Q: A lysine on one of the target's strands meets this nanobody through both its backbone and its charged tip. The target is an archease domain-containing protein from a Caldisericota bacterium.

Target sequence: MPIEEIKHTADIGIKVTGNSIEEVFSEAAKGVVNVAIEGKVEGDEEVHSFEFNGDTKEDLLVEWLNEVLYFLYEKGLVFKNLKKIVFVGEKVMIEAKFLKPENINYLLEIKSATYHNLKIEEKGKGFEVTVIFDT

Starting nanobody: QVQLQESGGGLVQAGGSLRLSCAASGSTKNILVMGWYRQAPGKEREQVAGITINGATFYADSVKGRFTISRDNDTVYLQMNSLKPEDTAVYYCAATNWLNGFDPSDINYWGQGTQVTVSS

A model of the two together, with the target as the first chain:
């Protein structure tokens, strides 16, 4: 099956801007939530810590977003905000707050973040990236 | 494989109201933003309003307070109040699979357009 045919039927995109790479990671995760679920989420707060390794910031972003998706669909935990994010060498260390609601109203099923055309670009004073997701 | 069908255009006096509708059909599950563009004679197509899959709305400055976008399933409505002659244009429904990307180059699907004419 041609790759372009798959893009037309199974893909969505989220355009993300931020004043820093750290903000891009936060805004991308919020974008996933905004596409995936309906309404305002309330519930008990949980703080979770993550460490990802990757050769590029793009690699780290994909790892992060796939973990956000895993938490959403497999653990019922909805990303709320970053508490801490630190880049050290080829690692990113993330501390993030999630909500554990009783019920989640899903709008769309997102399977994974992809590497398709993925590049974090500096634009003016900030950064932008488009992340394509399999659905 | 998404089709957008506008309706509700027409002739109206200045100060009047009109409601546009856009029904999306086909493979609509991945539509993340729907909205409206317009094009007056001799001008470039410009964004009017949009609504996201989760209900967030946005408007061009020239229409804020007068136009209201809303959504019911795969149908989007544009309520246009306090119409002015400068609102005269062809109004195009637009839809995209991109969140936070509603520039013309981001649009995956365009409607055929519906004429709105505001007479003085």
């Amino acid at each position: 099956m041609p790759i372009e045919e798959i893009k037309h039927t199974a893909d969505i995109g989220i355009k993300v801007t931020g004043n820093s790479i750290e903000e891009v990671f936060s805004e991308a995760a919020k974008g996933v939530v905004n596409v995936a679920i309906e309404g305002k989420v309330e519930g008990d707060e949980e703080v979770h810590s993550f460490e990802f390794n990757g050769d590029t910031k793009e690699d780290l972003l994909v790892e992060w977003l796939n973990e956000v998706l895993y938490f959403l669909y497999e653990k019922g935990l909805v990303f709320k905000n970053l508490k801490k994010i630190v880049f050290v060498g080829e690692k990113v260390m993330i501390e993030a707050k999630f909500l554990k609601p009783e019920n989640i109203n899903y709008l769309l099923e997102i399977k994974s973040a992809t590497y398709h055309n993925l590049k974090i670009e500096e634009k003016g004073k900030g950064f932008e990236v488009t992340v394509i997701f399999d659905t | 494989q998404v089709q957008l069908q506008e309706s509700g255009g027409g002739l109206v006096q200045a100060g009047g109201s009109l409601r546009l509708s856009c029904a999306a059909s086909g493979s609509t599950k991945n539509i993340l933003v729907m909205g409206w563009y317009r094009q007056a004679p001799g001008k470039e197509r410009e964004q009017v309003a949009g609504i996201t899959i989760n209900g967030a709305t946005f408007y061009a400055d020239s229409v804020k307070g007068r136009f209201t976008i809303s959504r019911d399933n795969d149908t989007v409505y544009l309520q246009m109040n306090s119409l002015k002659p400068e609102d005269t244009a062809v109004y195009y429904c637009a839809a995209t699979n991109w969140l936070n990307g509603f520039d013309p180059s981001d649009i995956n699907y365009w409607g055929q357009g519906t004429q709105v004419t505001v007479s003085s």

How do the two fit together?

A: All structures and binding effects here are computed, with none measured. The binder's CDR3 loop pairs backbone to backbone with target Gly13 and that lysine, Lys15. CDR1 rests against target Ile12 and Val35, and CDR2 against target Asn34 and Leu107. Numbering is sequential along each chain, not by an antibody scheme. Each round modifies the parent sequence, meaning the best design so far.

Q: Binder Leu99 makes backbone hydrogen bonds with target Gly13 and Lys15 and touches Ile14, Gly31 and Val35. Would Leu99 to Ala tighten or loosen the grip?

A: Neither, by prediction, so the parent sequence stays. Alanine loses target Gly31 and Val35 but keeps Ile14 and the backbone bonds, which may be what matters most here.

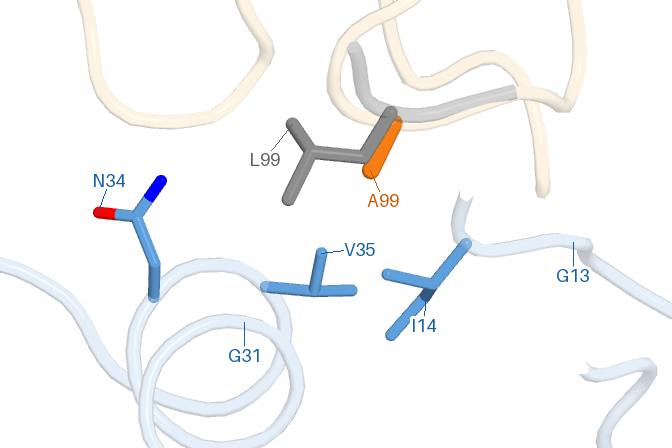
Binder Leu99 to Ala near target Ile14, Gly31 and Val35, with the old side chain gray, the new one orange and target residues blue. Only one of the repeated predictions is pictured each time, with dashes for its possible hydrogen bonds; the text counts only contacts that most of the models share.

Q: Binder Asn100 lies against target Lys15 and hydrogen-bonds to its backbone. Would Asn100 to Trp count as affinity maturation?

A: No, predicted affinity erodes sharply. The variant has no reliable placement, so its contacts are unknown. A bulky indole may not fit where the small amide reaches the strand.

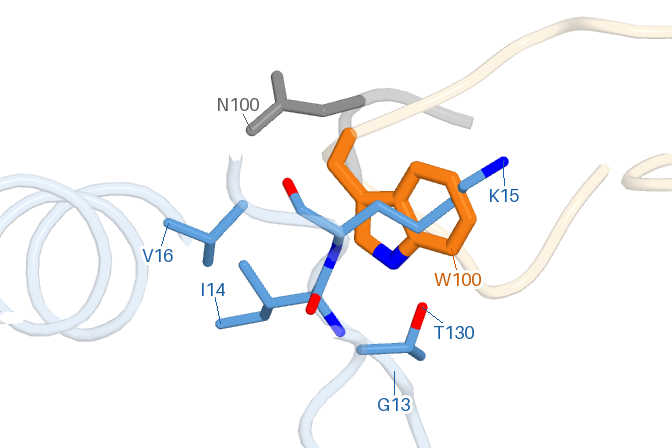
Binder Asn100 to Trp, overlaid on the parent's pose, near target Lys15, Val16 and Thr130.

Q: In CDR2, binder Ile53 touches target Leu107. Does Ile53 to Val make the binder stick better?

A: No, modelled binding is worse, and the pose is uncertain. Valine is one carbon smaller and perhaps reaches that loop leucine less well.

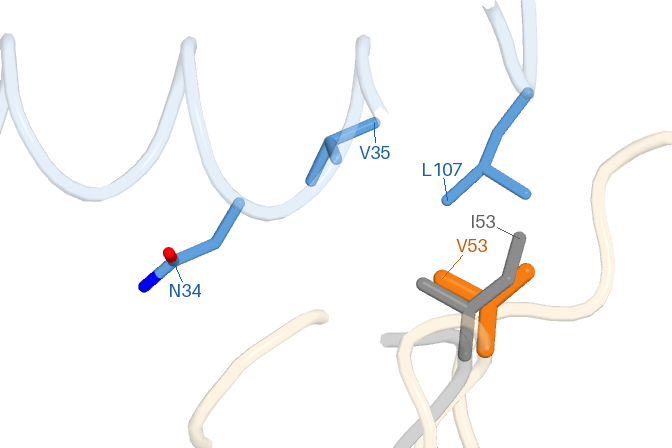
Binder Ile53 to Val beside target Asn34, Val35 and Leu107.

Q: Back at binder Leu99, between target Ile14 on the strand and Val35 on the helix, is Leu99 to Asn likely to be stickier?

A: No, it is predicted to be far less sticky, with no dependable pose. Since alanine is tolerated, the likely problem is burying a polar amide among hydrophobic neighbors.

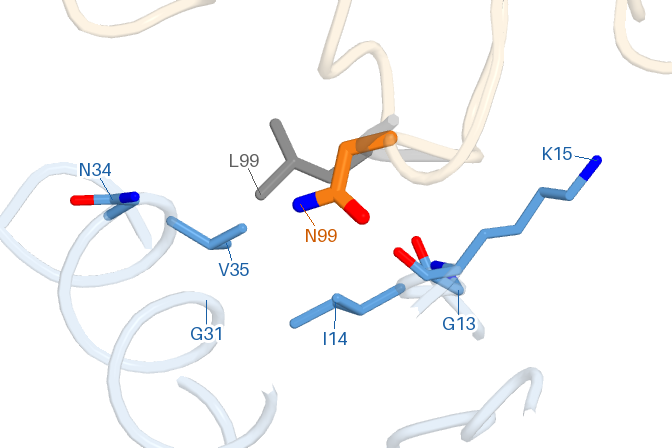
Binder Leu99 to Asn, overlaid on the parent's pose, near target Ile14, Gly31 and Val35.

Q: Take binder Ile53 to Arg, Phe58 to Asp and Leu99 to Tyr together. Ile53 meets target Leu107, Phe58 in CDR2 has no lasting contact, and Leu99 sits between strand and helix. Tighter or looser?

A: Looser, the prediction says, and no clear pose emerges. Arginine may suit the hydrophobic target Leu107 poorly, but this round cannot separate the swaps.

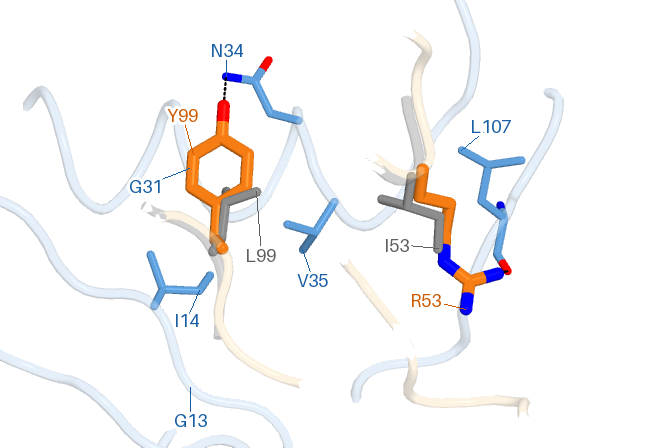
Binder Leu99 to Tyr and Ile53 to Arg with target Ile14, Val35 and Leu107.

Q: Binder Trp98 in CDR3 covers target Gly13, Thr130 and Ile132. Would Trp98 to Ile mature affinity?

A: Yes, predicted affinity rises greatly, and this becomes the parent sequence. Ile98 touches only target Gly13, while binder Asp103 gains a salt bridge to target Lys15. A smaller, beta-branched residue favors strand geometry and may let the whole loop seat better, despite covering less surface.

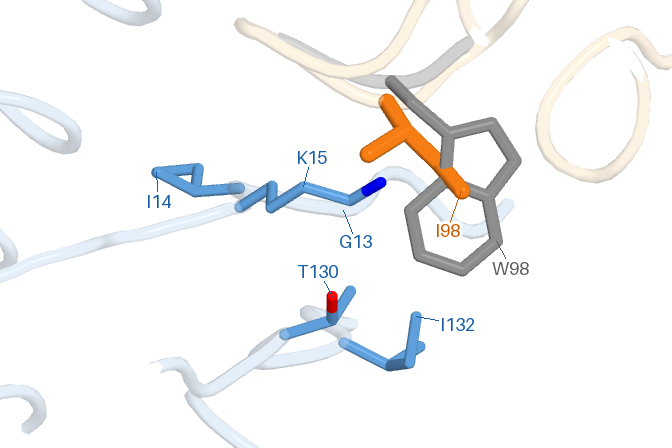
Binder Trp98 to Ile beside target Gly13, Thr130 and Ile132.

Q: Binder Leu99 still pairs with the strand and now touches target Ile14 and Val35. Does Leu99 to Tyr alone improve binding?

A: Yes, computed binding improves, and Tyr99 joins Ile98 in the parent sequence. It keeps those contacts and adds target Asn34, although binder Asn100 loses its hydrogen bond to target Lys15. The ring plausibly reaches further along the helix while offering the nonpolar surface that asparagine lacks.

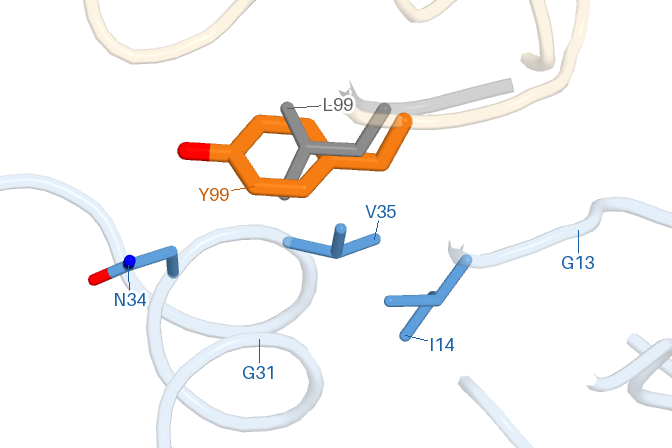
Binder Leu99 to Tyr among target Ile14, Asn34 and Val35.

Q: Binder Ala56 in CDR2 has no regular partner on the target. Is Ala56 to Arg likely to make the binder stickier?

A: No, predicted binding is about unchanged, and the swap is not kept. Binder Asn100 regains its bond to target Lys15, but the arginine itself finds nothing to hold.

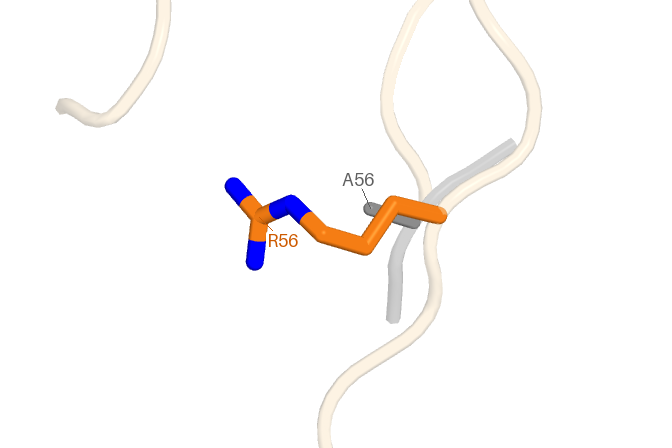
Binder Ala56 to Arg, with no target residue near enough to draw.

Q: Binder Pro104 in CDR3 also lacks a consistent contact. Would Pro104 to Leu tighten or loosen the grip?

A: Neither is expected, so proline stays. Leucine does not engage the target either, which probably explains the indifference.

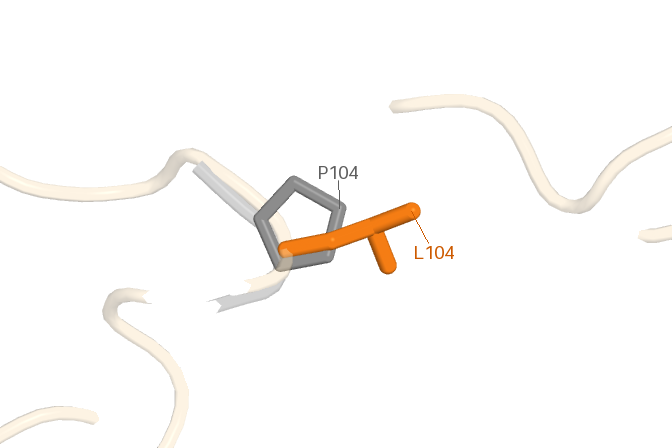
Binder Pro104 to Leu, with no target residue within drawing range.

Q: In CDR1, binder Leu32 nestles against target Ile12 and Val35. Would Leu32 to Phe be an affinity-maturing swap?

A: No, modelled affinity drops. Phenylalanine keeps both partners and adds target Leu108, and binder Ile98 now touches target Lys15. These added contacts do not explain the loss, though the rigid ring may fit less comfortably.

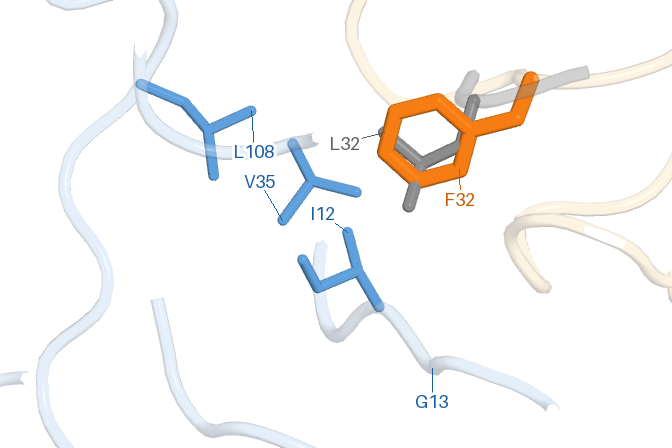
Binder Leu32 to Phe beside target Ile12, Val35 and Leu108.

Q: Also in CDR1, binder Ser27 has no stable contact and Lys29 only grazes target Leu108, while Leu32 holds target Ile12 and Val35. Do Ser27 to Tyr, Lys29 to Ile and Leu32 to Glu make it stick better?

A: No, predicted binding is much worse. Tyr27 reaches target Ala10, Ile29 has no steady partner, and Glu32 keeps target Ile12 but loses Val35. In CDR3, Ile98 gains target Ile14 and Lys15, Tyr99 hydrogen-bonds to target Asn34, and Asn100 stops resting on Lys15. A charge in the hydrophobic patch is a plausible cause, but it is not isolated.

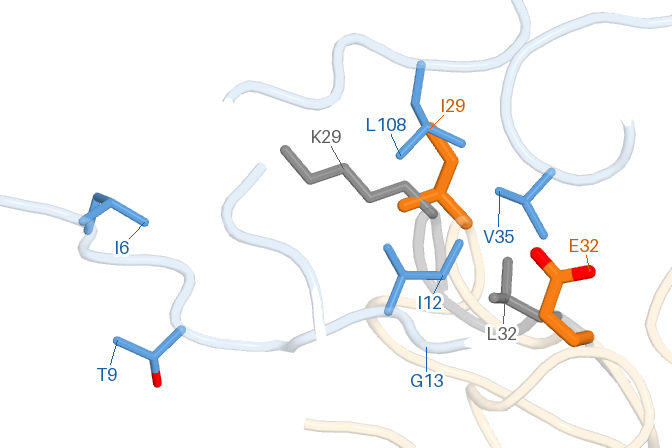
Binder Leu32 to Glu and Lys29 to Ile near target Ile12, Val35 and Leu108.

Q: Binder Asn97 bonds to the backbones of target Asp11 and Gly13 and touches Ile12. Binder Asn100 leans on target Lys15, which binder Gly101 just brushes. Are Asn97 to Lys, Asn100 to Lys and Gly101 to Arg likely to be stickier together?

A: No, they are predicted to be less sticky. Lys97 keeps target Gly13 but trades Asp11 and Ile12 for the backbones of Ile6 and Thr9, also resting against Ile6. Lys100 hardly reaches target Lys15, and Arg101 holds nothing. Added positive charge near that lysine may be repelled, though no single swap can be blamed.

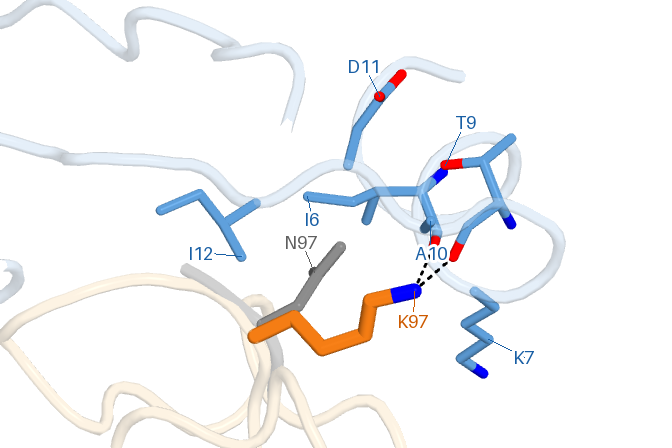
Binder Asn97 to Lys near target Ile6, Thr9, Asp11 and Ile12.

Q: With binder Asn97 still on target Asp11, Ile12 and Gly13, would Asn97 to Gln tighten or loosen the grip?

A: Neither, as modelled, so asparagine stays. Glutamine keeps the bonds to target Asp11 and Gly13, adds one to the His8 backbone and loses Ile12. Binder Asn30 also bonds to target Thr9's backbone. The gains may be offset by lost packing and a more flexible side chain.

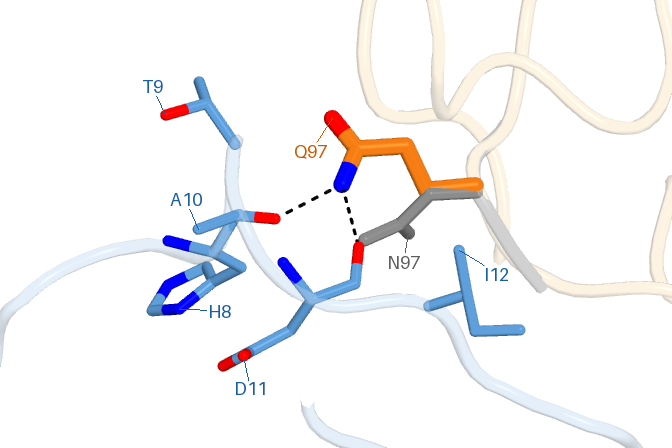
Binder Asn97 to Gln near target His8, Asp11 and Ile12.

Q: Binder Asn30 in CDR1 touches target Ile12 and hydrogen-bonds to Thr135 and the Ala10 backbone. Binder Ala56 and Phe58 have no lasting contacts. Would Asn30 to Leu, Ala56 to Arg and Phe58 to Asp mature affinity?

A: Yes, computed affinity improves, and all three enter the parent sequence. Leu30 gives up the hydrogen bonds and lies against target Ala10 and Ile12, while Arg56 and Asp58 remain unengaged. Binder Tyr99 gains a hydrogen bond to target Asn34, and binder Asn100 recovers its bond to target Lys15. Hydrophobic packing by Leu30 is a reasonable guess, since Arg56 alone changes little, but Asp58 could contribute indirectly.

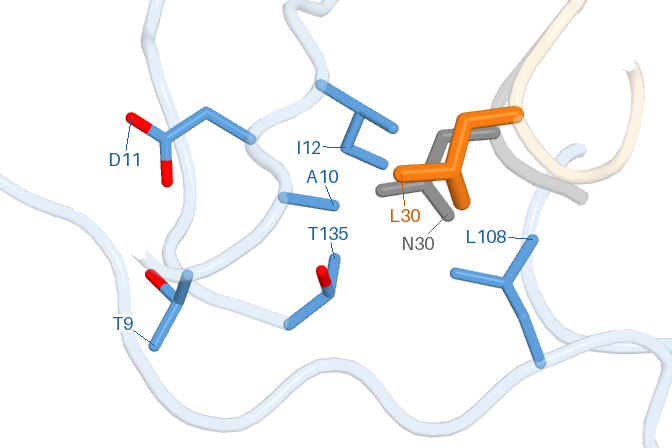
Binder Asn30 to Leu beside target Ala10, Ile12 and Thr135.

Q: Now binder Leu30 covers target Ala10 and Ile12, binder Asn97 bonds to target Asp11 and Gly13, and binder Asn100 to target Lys15. Do Leu30 to Trp, Asn97 to Val and Asn100 to Tyr improve binding?

A: No, predicted binding is far worse, without a trustworthy pose. Losing both amides while adding large rings may disrupt the pairing with the strand. That echoes Asn100 to Trp, though each swap's share is unknown.

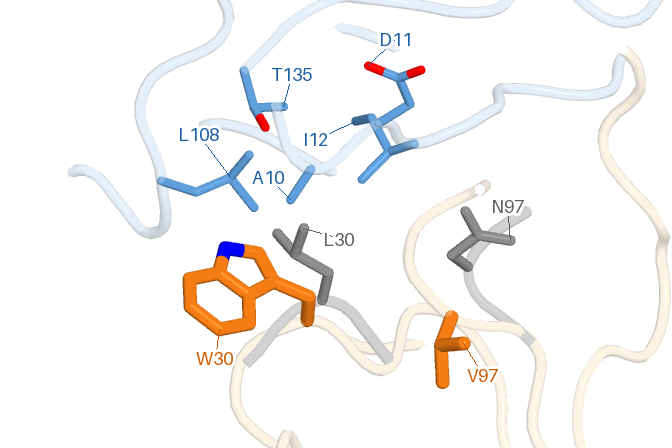
Binder Leu30 to Trp and Asn97 to Val, overlaid on the parent's pose, near target Ala10, Asp11 and Ile12.

Q: Which design comes out best overall?

A: The one carrying Asn30 to Leu, Ala56 to Arg, Phe58 to Asp, Trp98 to Ile and Leu99 to Tyr. It is predicted to bind far better than the start, with a confidently modelled interface.

Final sequence: QVQLQESGGGLVQAGGSLRLSCAASGSTKLILVMGWYRQAPGKEREQVAGITINGRTDYADSVKGRFTISRDNDTVYLQMNSLKPEDTAVYYCAATNIYNGFDPSDINYWGQGTQVTVSS

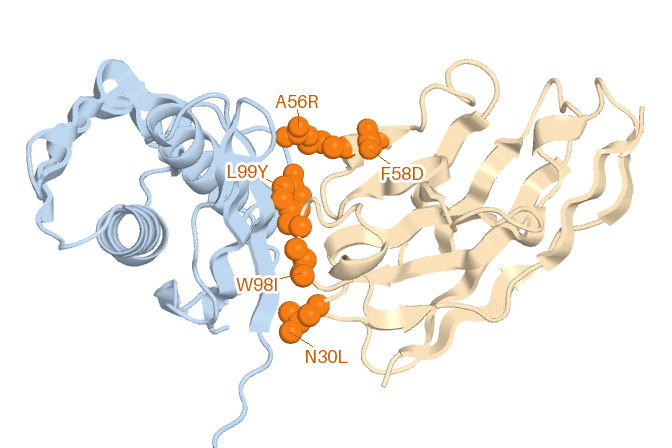
The whole final complex, with the target pale blue, the binder pale orange and side chains that differ from the start as orange spheres.

Q: What does this target want from a binder?

A: The predictions favor a CDR3 whose backbone pairs with target Gly13 and Lys15 through binder positions 97 and 99. They favor an amide at 97, isoleucine over tryptophan at 98, tyrosine at 99 reaching the helix, and asparagine at 100, with binder Asp103 and Asp106 meeting the lysine's charge. Around that core, aliphatic binder residues Leu30, Leu32 and Ile53 cover target Ala10, Ile12, Val35 and Leu107.

On the binder, the predictions disfavor asparagine at 99, a large ring at 100, phenylalanine at 32 and shortening Ile53. Combined swaps also suggest avoiding charge on the hydrophobic patches and extra positive charge near target Lys15.